Mutating a minibinder against a cyanobacterial 2Fe-2S protein

The target is a 2Fe-2S iron-sulfur cluster-binding protein from Cyanophyceae.

Target sequence: MSVNIKFVLPSGETFLLSGEEGESLLQLKQSYPSELNDLECACEGSLACSTCHVIVDKIHYPMTGEISDEENDMLDLAPKVTATSRLGCQVKLTKQLEGAIFTIPSNNRNTSLSSR

Starting binder sequence: PPSMEELINILKELKEEVLEVKAKGYDADKYISLLDRAIELAKLDEKYYIEPFEVIISTHMFMKKLGFGTGEIYERFRRFFREFKRRLQ

In silico complex, binder last:
């Protein structure tokens, strides 16, 4: 069951991508590494970083599932966090997310270790 | 007001929990090393807070995945983090 979603890159460039239900945005990045190069995902879903930070459109944000305390705390360390921010590794595609828009914030690298 | 001594205590208590898990045979050396570095950073200056905070979150997730409870330590961290954020404004 494929789900079509849209990514907006820091450049303003957009991609309409197709993923499968149950896949996370991390898994989608792995399927489209060139298109989603700006979505770093450095900790590979371990909640040890915030480099998979995406901003979800207001309509679909409530449909992205529950957010854990730990994800919220990691997001609070991220630059440019918004009220509809998620860590992409924690968001799984469902039919409800058909047509959702995910914006990748500019300069989403937030640790001194990332800049070394 | 929250102090860096409380953060250091949280890190040390979390390290004690990780050491107990290591003694039970789990591979925990990575987190012991991360916690030691985080303690040193917290002792140096509060401006280095990001890595200590990331280490607390990731260590808690590691322990939770193994089935070991660090929830009380993590709630102390969350209270500290909320107060610390107010000072950064």
């Amino acid at each position: 069951m494929s789900v079509n979603i849209k990514f907006v890159l820091p450049s303003g460039e957009t991609f309409l991508l197709s993923g499968e239900e149950g896949e996370s945005l991390l898994q989608l990045k792995q399927s489209y590494p060139s298109e989603l190069n700006d979505l770093e995902c450095a900790c590979e879903g371990s909640l040890a970083c915030s480099t998979c930070h995406v901003i979800v459109d207001k309509i679909h944000y409530p449909m992205t599932g529950e957010i854990s305390d730990e994800e919220n705390d990691m997001l609070d360390l991220a630059p440019k966090v918004t009220a509809t921010s998620r860590l992409g590794c924690q968001v799984k595609l469902t039919k409800q997310l058909e047509g959702a828009i995910f914006t990748i914030p500019s300069n989403n690298r937030n640790t001194s270790l990332s800049s070394r | 007001p929250p102090s860096m001594e409380e953060l250091i205590n949280i890190l040390k208590e979390l390290k004690e929990e990780v050491l107990e898990v290591k003694a039970k045979g789990y591979d925990a050396d990575k987190y012991i090393s991360l916690l030691d570095r985080a303690i040193e950073l917290a002792k140096l200056d509060e401006k280095y807070y990001i890595e200590p905070f990331e280490v607390i979150i990731s260590t808690h997730m590691f322990m939770k995945k193994l089935g070991f409870g660090t929830g009380e330590i993590y709630e102390r961290f969350r209270r500290f983090f909320r107060e610390f954020k107010r000072r950064l404004q």

Every structure and outcome described here comes from prediction rather than measurement.

Step 1. With F53→H and R78→K in the binder, interaction with the target is predicted to be less favourable than in the starting design. On helix 3, H53 still rests against target L77, as the phenylalanine does. On helix 4, R78 lies against target D69 and D73 and forms salt bridges with them, whereas K78 keeps only the bridge to D69. A broad guanidinium group probably spans neighbouring carboxylates better than a lysine amine, although the more polar ring at 53 may also contribute. The starting sequence remains the working design.

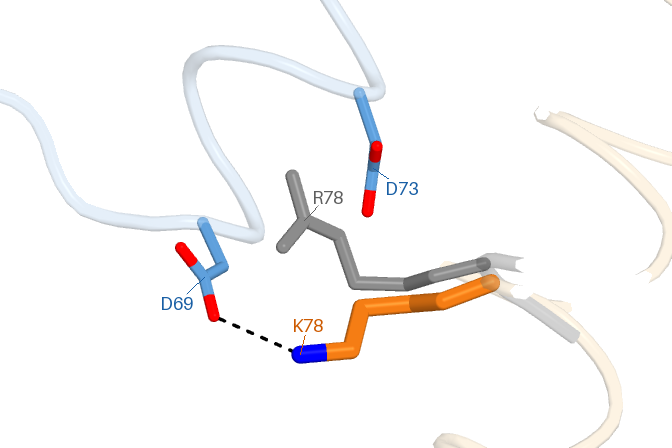
Binder mutation R78→K beside target D69 and D73, with the old side chain in gray, the new one in orange and target residues in blue. Dashes in these pictures mark polar contacts in a single prediction; the text goes by what most predictions agree on, which may be fewer bonds.

Step 2. For the I57→M variant, predicted affinity falls sharply relative to the working design. Either side chain at this helix 3 position meets target D73 and M74, but with methionine present, binder E54 loses its contact with M74. The longer, more flexible chain may fit less snugly than the β-branched isoleucine and disturb its neighbours, though the contacts explain the size of the loss only in part. I57 stays.

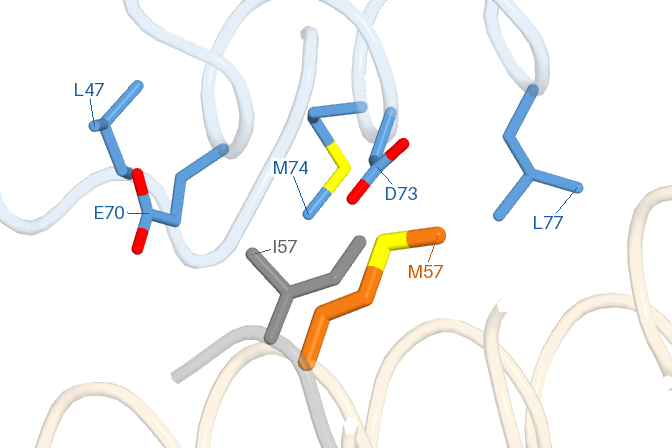
Binder mutation I57→M among target L47, E70, D73, M74 and L77.

Step 3. The pair E54→T and I57→L appears detrimental to predicted binding. Binder residue 54 exchanges target M74 for L113, while residue 57 keeps target M74 but trades D73 for E70. Leucine matches isoleucine in size but branches farther from the backbone, so the shift suggests that shape matters here. Either mutation could account for the loss, and neither is kept.

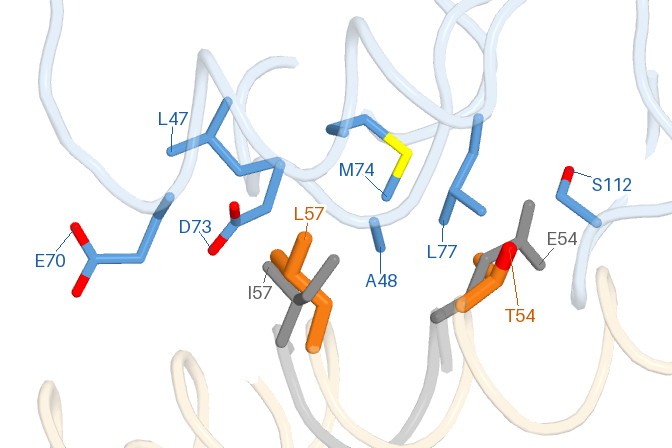
Binder mutations E54→T and I57→L with target L47, A48, E70, D73, M74, L77 and S112.

Step 4. P1→Q, R37→E, F62→W and Y74→I are evaluated together, and this binder is expected to bind far more weakly than the working design. Beforehand, binder P1 and F62 have no lasting contact with the target, and R37 only grazes target R116. Binder Y74, on helix 4, lies against target E70 and hydrogen-bonds to D73. The variant cannot be placed reliably on the target, so its contacts are unknown. Losing the tyrosine is a plausible cause, but this step does not isolate it. The set is discarded.

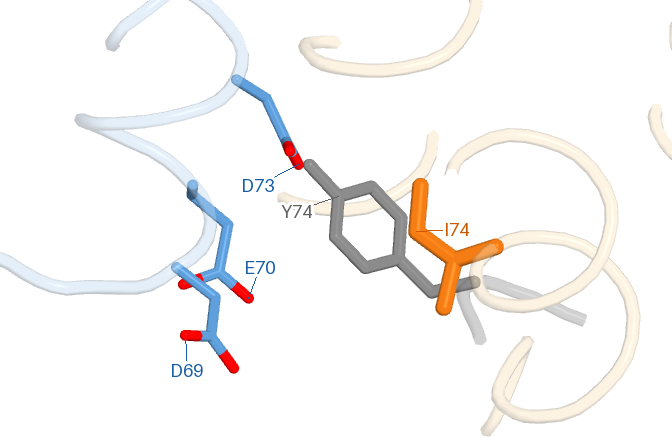
Binder mutation Y74→I near target D69, E70 and D73.

Step 5. With Y74→D alone, interaction with the target is predicted to be strongly disfavoured, and again no dependable binding arrangement emerges. Aspartate has neither a ring to lay against target E70 nor a hydroxyl to donate a hydrogen bond to D73. It also brings negative charge to an acidic stretch of the target, so repulsion probably compounds the loss. The working design keeps Y74.

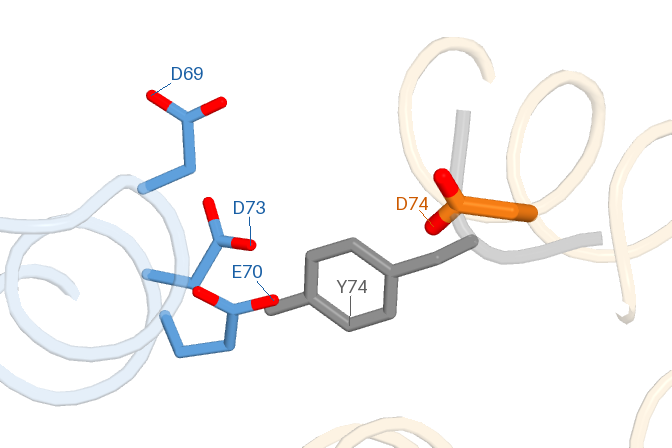
Binder mutation Y74→D near target D69, E70 and D73.

Step 6. For the E54→L variant, predicted affinity stays about level with the working design. On helix 3, the binder's glutamate contacts target M74, and leucine extends this to L77, T111 and L113. A nonpolar side chain seems suited to these largely nonpolar partners, yet the wider contact brings no clear gain. The mutation is not adopted.

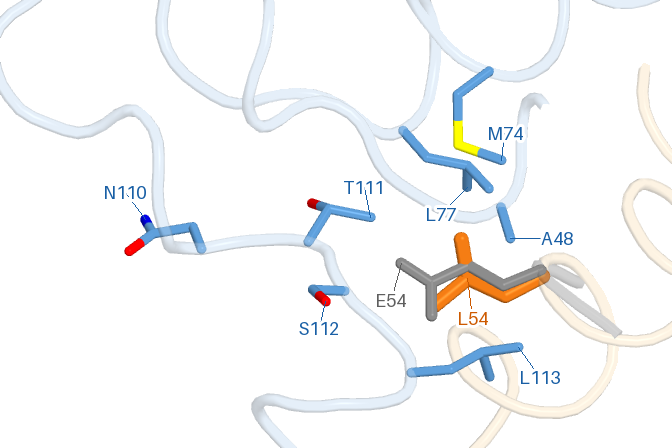
Binder mutation E54→L with target A48, M74, L77 and N110 through L113.

Step 7. E54→I appears beneficial to predicted binding. Isoleucine preserves the glutamate's contact with target M74 and adds A48, T111 and L113. Removing the charge cannot be the whole explanation, since leucine does that too. Isoleucine reaches target A48 where leucine reaches L77, which suggests that branching close to the backbone puts nonpolar bulk in a more useful place. I54 enters the working design.

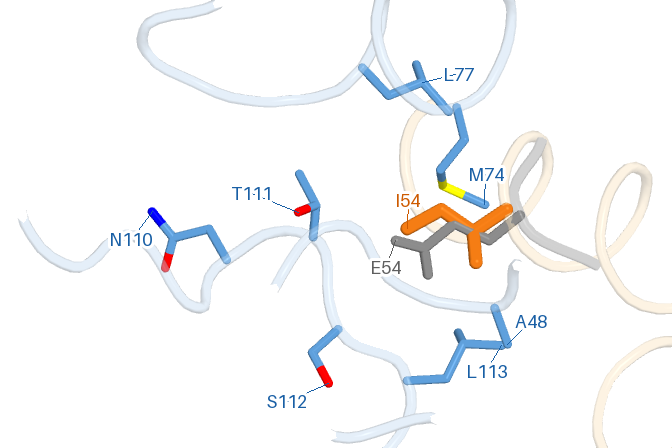
Binder mutation E54→I with target A48, M74, L77 and N110 through L113.

Step 8. I54→N, S58→T, M61→L and F81→I are evaluated together, and the resulting binder is predicted to bind much more weakly than the working design. Before mutation, binder I54 sits among target A48, M74, T111 and L113, while S58 meets target A48 and M61 meets target L47 and E70. On helix 4, binder F81 covers target D73, D76 and L77. Afterwards, the model finds no trustworthy placement for the binder. A polar amide at 54 and the missing ring at 81 are both plausible liabilities, but their effects cannot be separated from the rest. None of the mutations is retained.

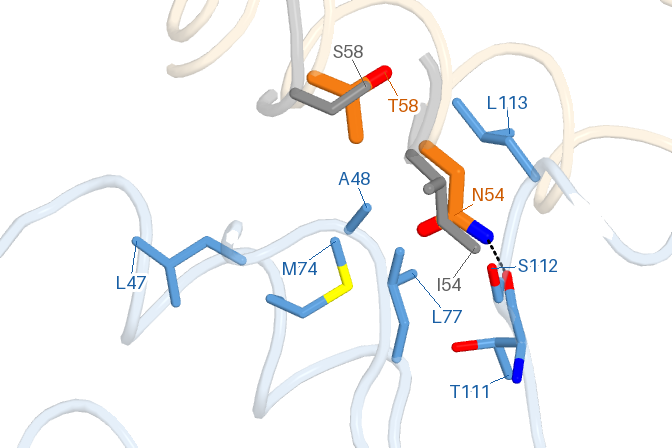
Binder mutations I54→N and S58→T with target L47, A48, M74, L77 and T111 through L113.

Step 9. With F80→W, interaction with the target is expected to be disfavoured. Neither ring at this helix 4 position makes a persistent contact with the target, but the adjacent binder residue F81 loses its contact with target D73. The larger indole may act indirectly, by shifting the local packing of the binder. F80 stays.

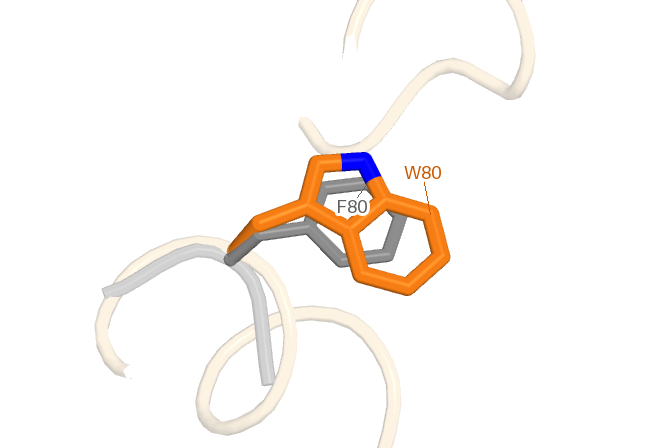
Binder mutation F80→W, with no target residue near enough to be drawn.

Step 10. For the variant carrying K30→Y and M61→F, predicted affinity rises relative to the working design. On helix 2, K30 has no regular partner on the target, and Y30 only brushes target L113. On helix 3, residue 61 keeps target L47 and exchanges E70 for S46. Nearby, binder I57 picks up target E70, and binder S58 gains a hydrogen bond to the backbone of target S46. The phenyl ring may seat the helix better against this loop, although a contribution from Y30 cannot be excluded. Both mutations are carried forward.

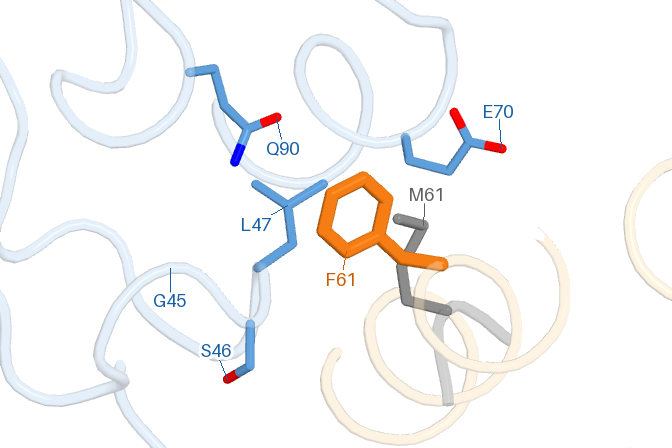
Binder mutation M61→F with target G45, S46, L47, E70 and Q90.

Step 11. The pair R78→E and F81→K appears severely detrimental to predicted binding. The salt bridges from binder R78 to target D69 and D73 give way to a carboxylate close to D73, where it is likely to be repelled. K81 forms a salt bridge with target D76 but gives up the ring's packing against D73, D76 and L77. The binder also shifts on the target. Its I57 moves from target E70 to L77, its F61 gains target D69 and D73, its I54 loses a contact with target S112, and its S58 loses the hydrogen bond to target S46. The new contacts apparently do not compensate, and both mutations are dropped.

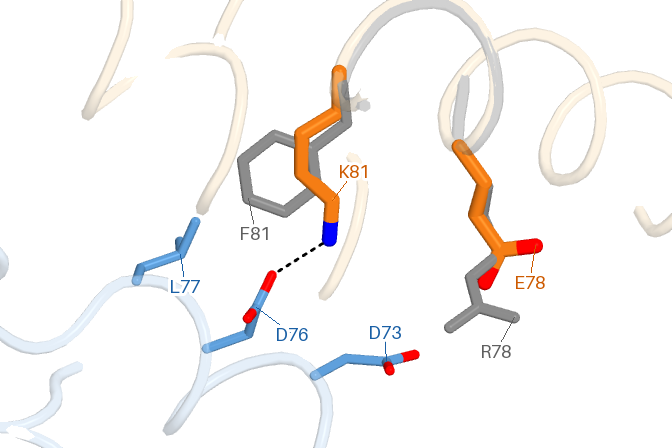
Binder mutations F81→K and R78→E near target D73, D76 and L77, with the old binder laid onto the new pose.

Step 12. E17→K, E51→D, H60→Q and F77→W are evaluated together, and this binder is predicted to bind more strongly than the working design. Residue 17, on helix 1, has no stable target contact in either form. On helix 3, D51 keeps the contact with target L113, and Q60 keeps both the packing and the hydrogen bond with target E70. On helix 4, W77 reaches target D73, where F77 has no consistent partner. In addition, binder F61 gains target Q90, and binder K64 settles against target E70. The larger ring may extend the interface, and K17 may improve the overall charge match with an acidic surface, but no single mutation can be credited. All four join the working design.

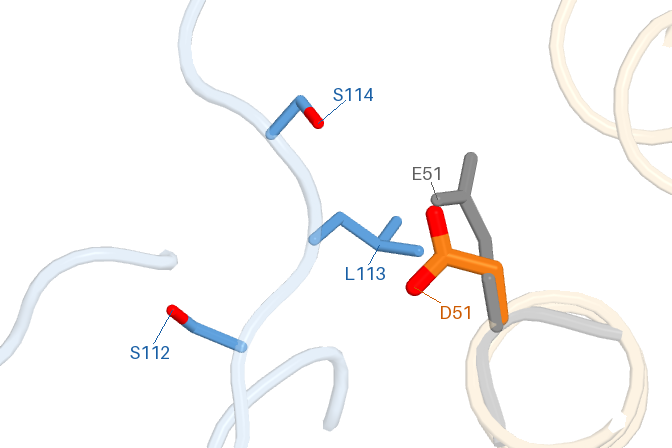
Binder mutation E51→D beside target S112, L113 and S114.

Step 13. With I57→Y, interaction with the target is predicted to be heavily disfavoured. The binder's isoleucine nestles among target E70, D73 and M74, whereas the tyrosine variant has no reliably modelled position. A phenol ring is probably too large for this space, in line with the sensitivity to shape suggested by methionine. I57 is retained.

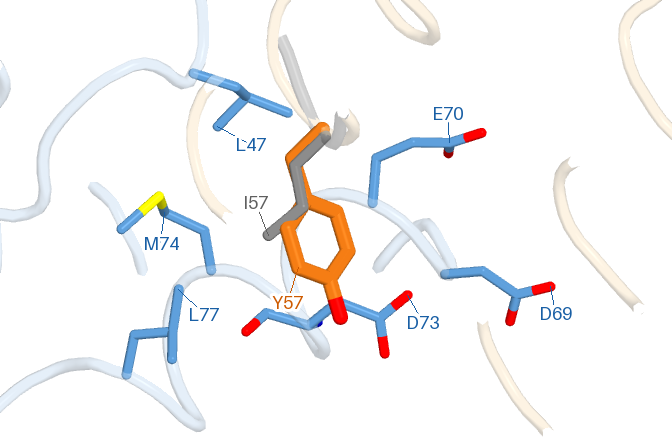
Binder mutation I57→Y, laid onto the earlier design's pose, with target L47, D69, E70, D73, M74 and L77.

Step 14. For the variant carrying I50→L and F61→R, computed affinity falls steeply relative to the working design. On helix 3, I50 only skims target L77 and T111, and L50 makes fuller contact with L77. R61 keeps target S46 and L47 and hydrogen-bonds to the backbone of G45, but lacks the phenylalanine's contact with Q90. Binder I54 also loses target L113. The cost of partly burying a charge may outweigh the new hydrogen bond, though L50 could also disturb the packing around I54. Neither mutation is kept.

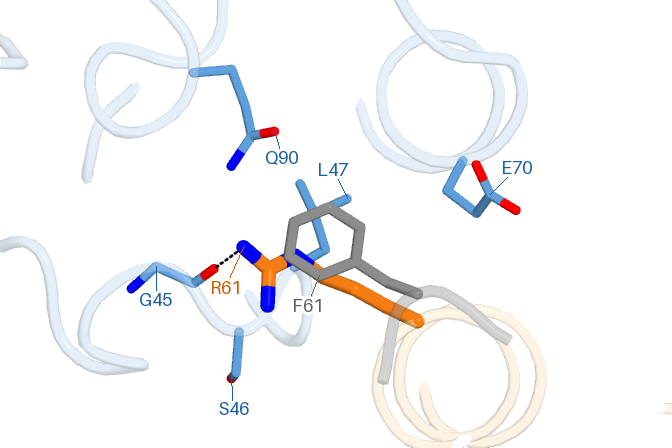
Binder mutation F61→R with target G45, S46, L47, E70 and Q90.

Step 15. The combination of Y31→I, D51→S, V55→I and F61→M appears highly detrimental to modelled binding. Binder residue 31, on helix 2, loses a faint contact with target S46. Where D51 rests on target L113, S51 only brushes L113 and R116, while residue 55 keeps its contact with L113. M61 returns to target L47 and E70, leaving S46 and Q90. Binder S58 loses its hydrogen bond to target S46, and binder K64 its packing against target E70. That hydrogen bond arrives with F61 in step 10 and leaves with it here, which suggests that the ring supports it better than methionine, although both steps include other mutations. The working design is unchanged.

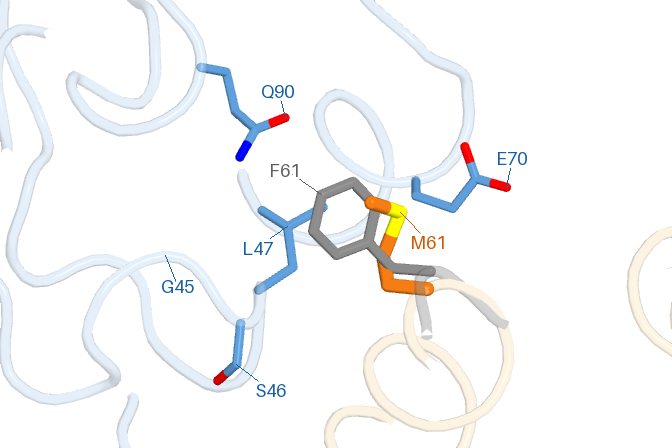
Binder mutation F61→M with target G45, S46, L47, E70 and Q90.

Step 16. I57→S, K64→R, R78→Q and K85→N are evaluated together, and this binder is expected to bind far more weakly than the working design. Beforehand, binder I57 lies against target E70, D73 and M74. Salt bridges join binder K64 to target E70, R78 to target D69 and D73, and K85 to target D76. The variant yields no credible complex to inspect. Shrinking a central nonpolar side chain while removing positive charge at 78 and 85 probably weakens both packing and electrostatic attraction, in unknown proportions. The set is discarded.

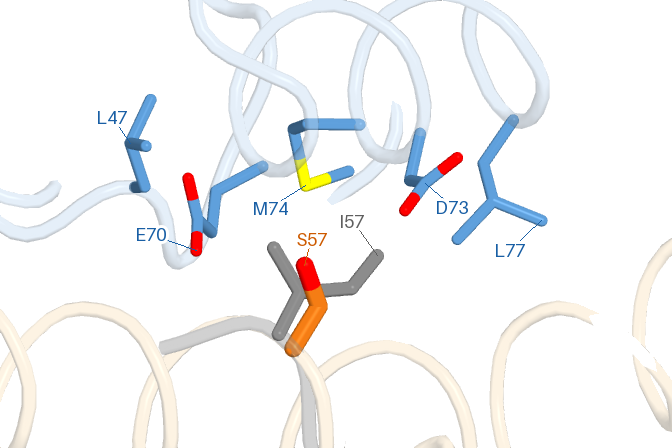
Binder mutation I57→S, laid onto the earlier design's pose, with target L47, E70, D73, M74 and L77.

The best design overall is the working design from step 12, carrying E17→K, K30→Y, E51→D, E54→I, H60→Q, M61→F and F77→W. Its interface is modelled with confidence, and it is predicted to bind far better than the starting design.

Final binder sequence: PPSMEELINILKELKEKVLEVKAKGYDADYYISLLDRAIELAKLDEKYYIDPFIVIISTQFFMKKLGFGTGEIYERWRRFFREFKRRLQ

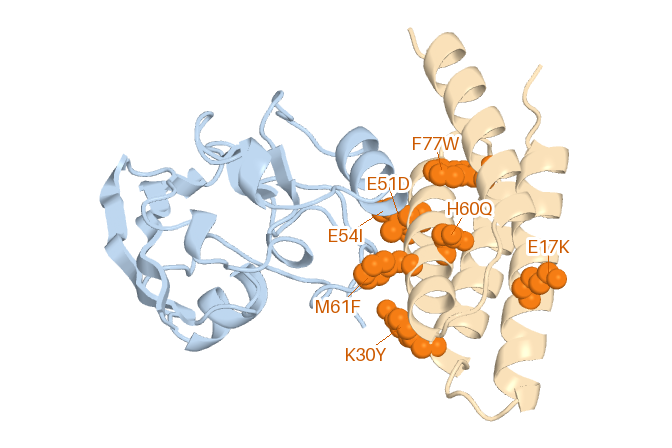
The whole final complex, with the target in pale blue, the binder in pale orange and the side chains that differ from the start as orange spheres.

The predictions favour a binder whose helices 3 and 4 combine closely fitted nonpolar packing with partners for the target's acidic residues. On helix 3, they prefer isoleucine at 54, against target A48 and the loop from T111 to L113, and isoleucine at 57, against target E70, D73 and M74. Binder L34, D51 and V55 also gather around target L113. The best design places aromatic rings at 61, against target S46, L47 and Q90, at 53 and 81, against target L77, and at 77, against target D73. The small hydroxyl side chain of binder S58 bonds to the backbone of target S46.

Opposite target D69, E70, D73 and D76, the predictions favour the positive charges of binder K64, R78 and K85 and the hydrogen-bond donors Q60 and Y74. The evidence is most direct for I54, I57 and Y74, whose positions are mutated singly, while the other interface preferences rest on combined mutations. The predictions discourage adding acidic residues at 74 or 78, changing the size or branching of residue 57, and enlarging F80 beside the interface. Variants that replace the rings at 61 or 81 with charged side chains also fare poorly, even when they gain a hydrogen bond or salt bridge.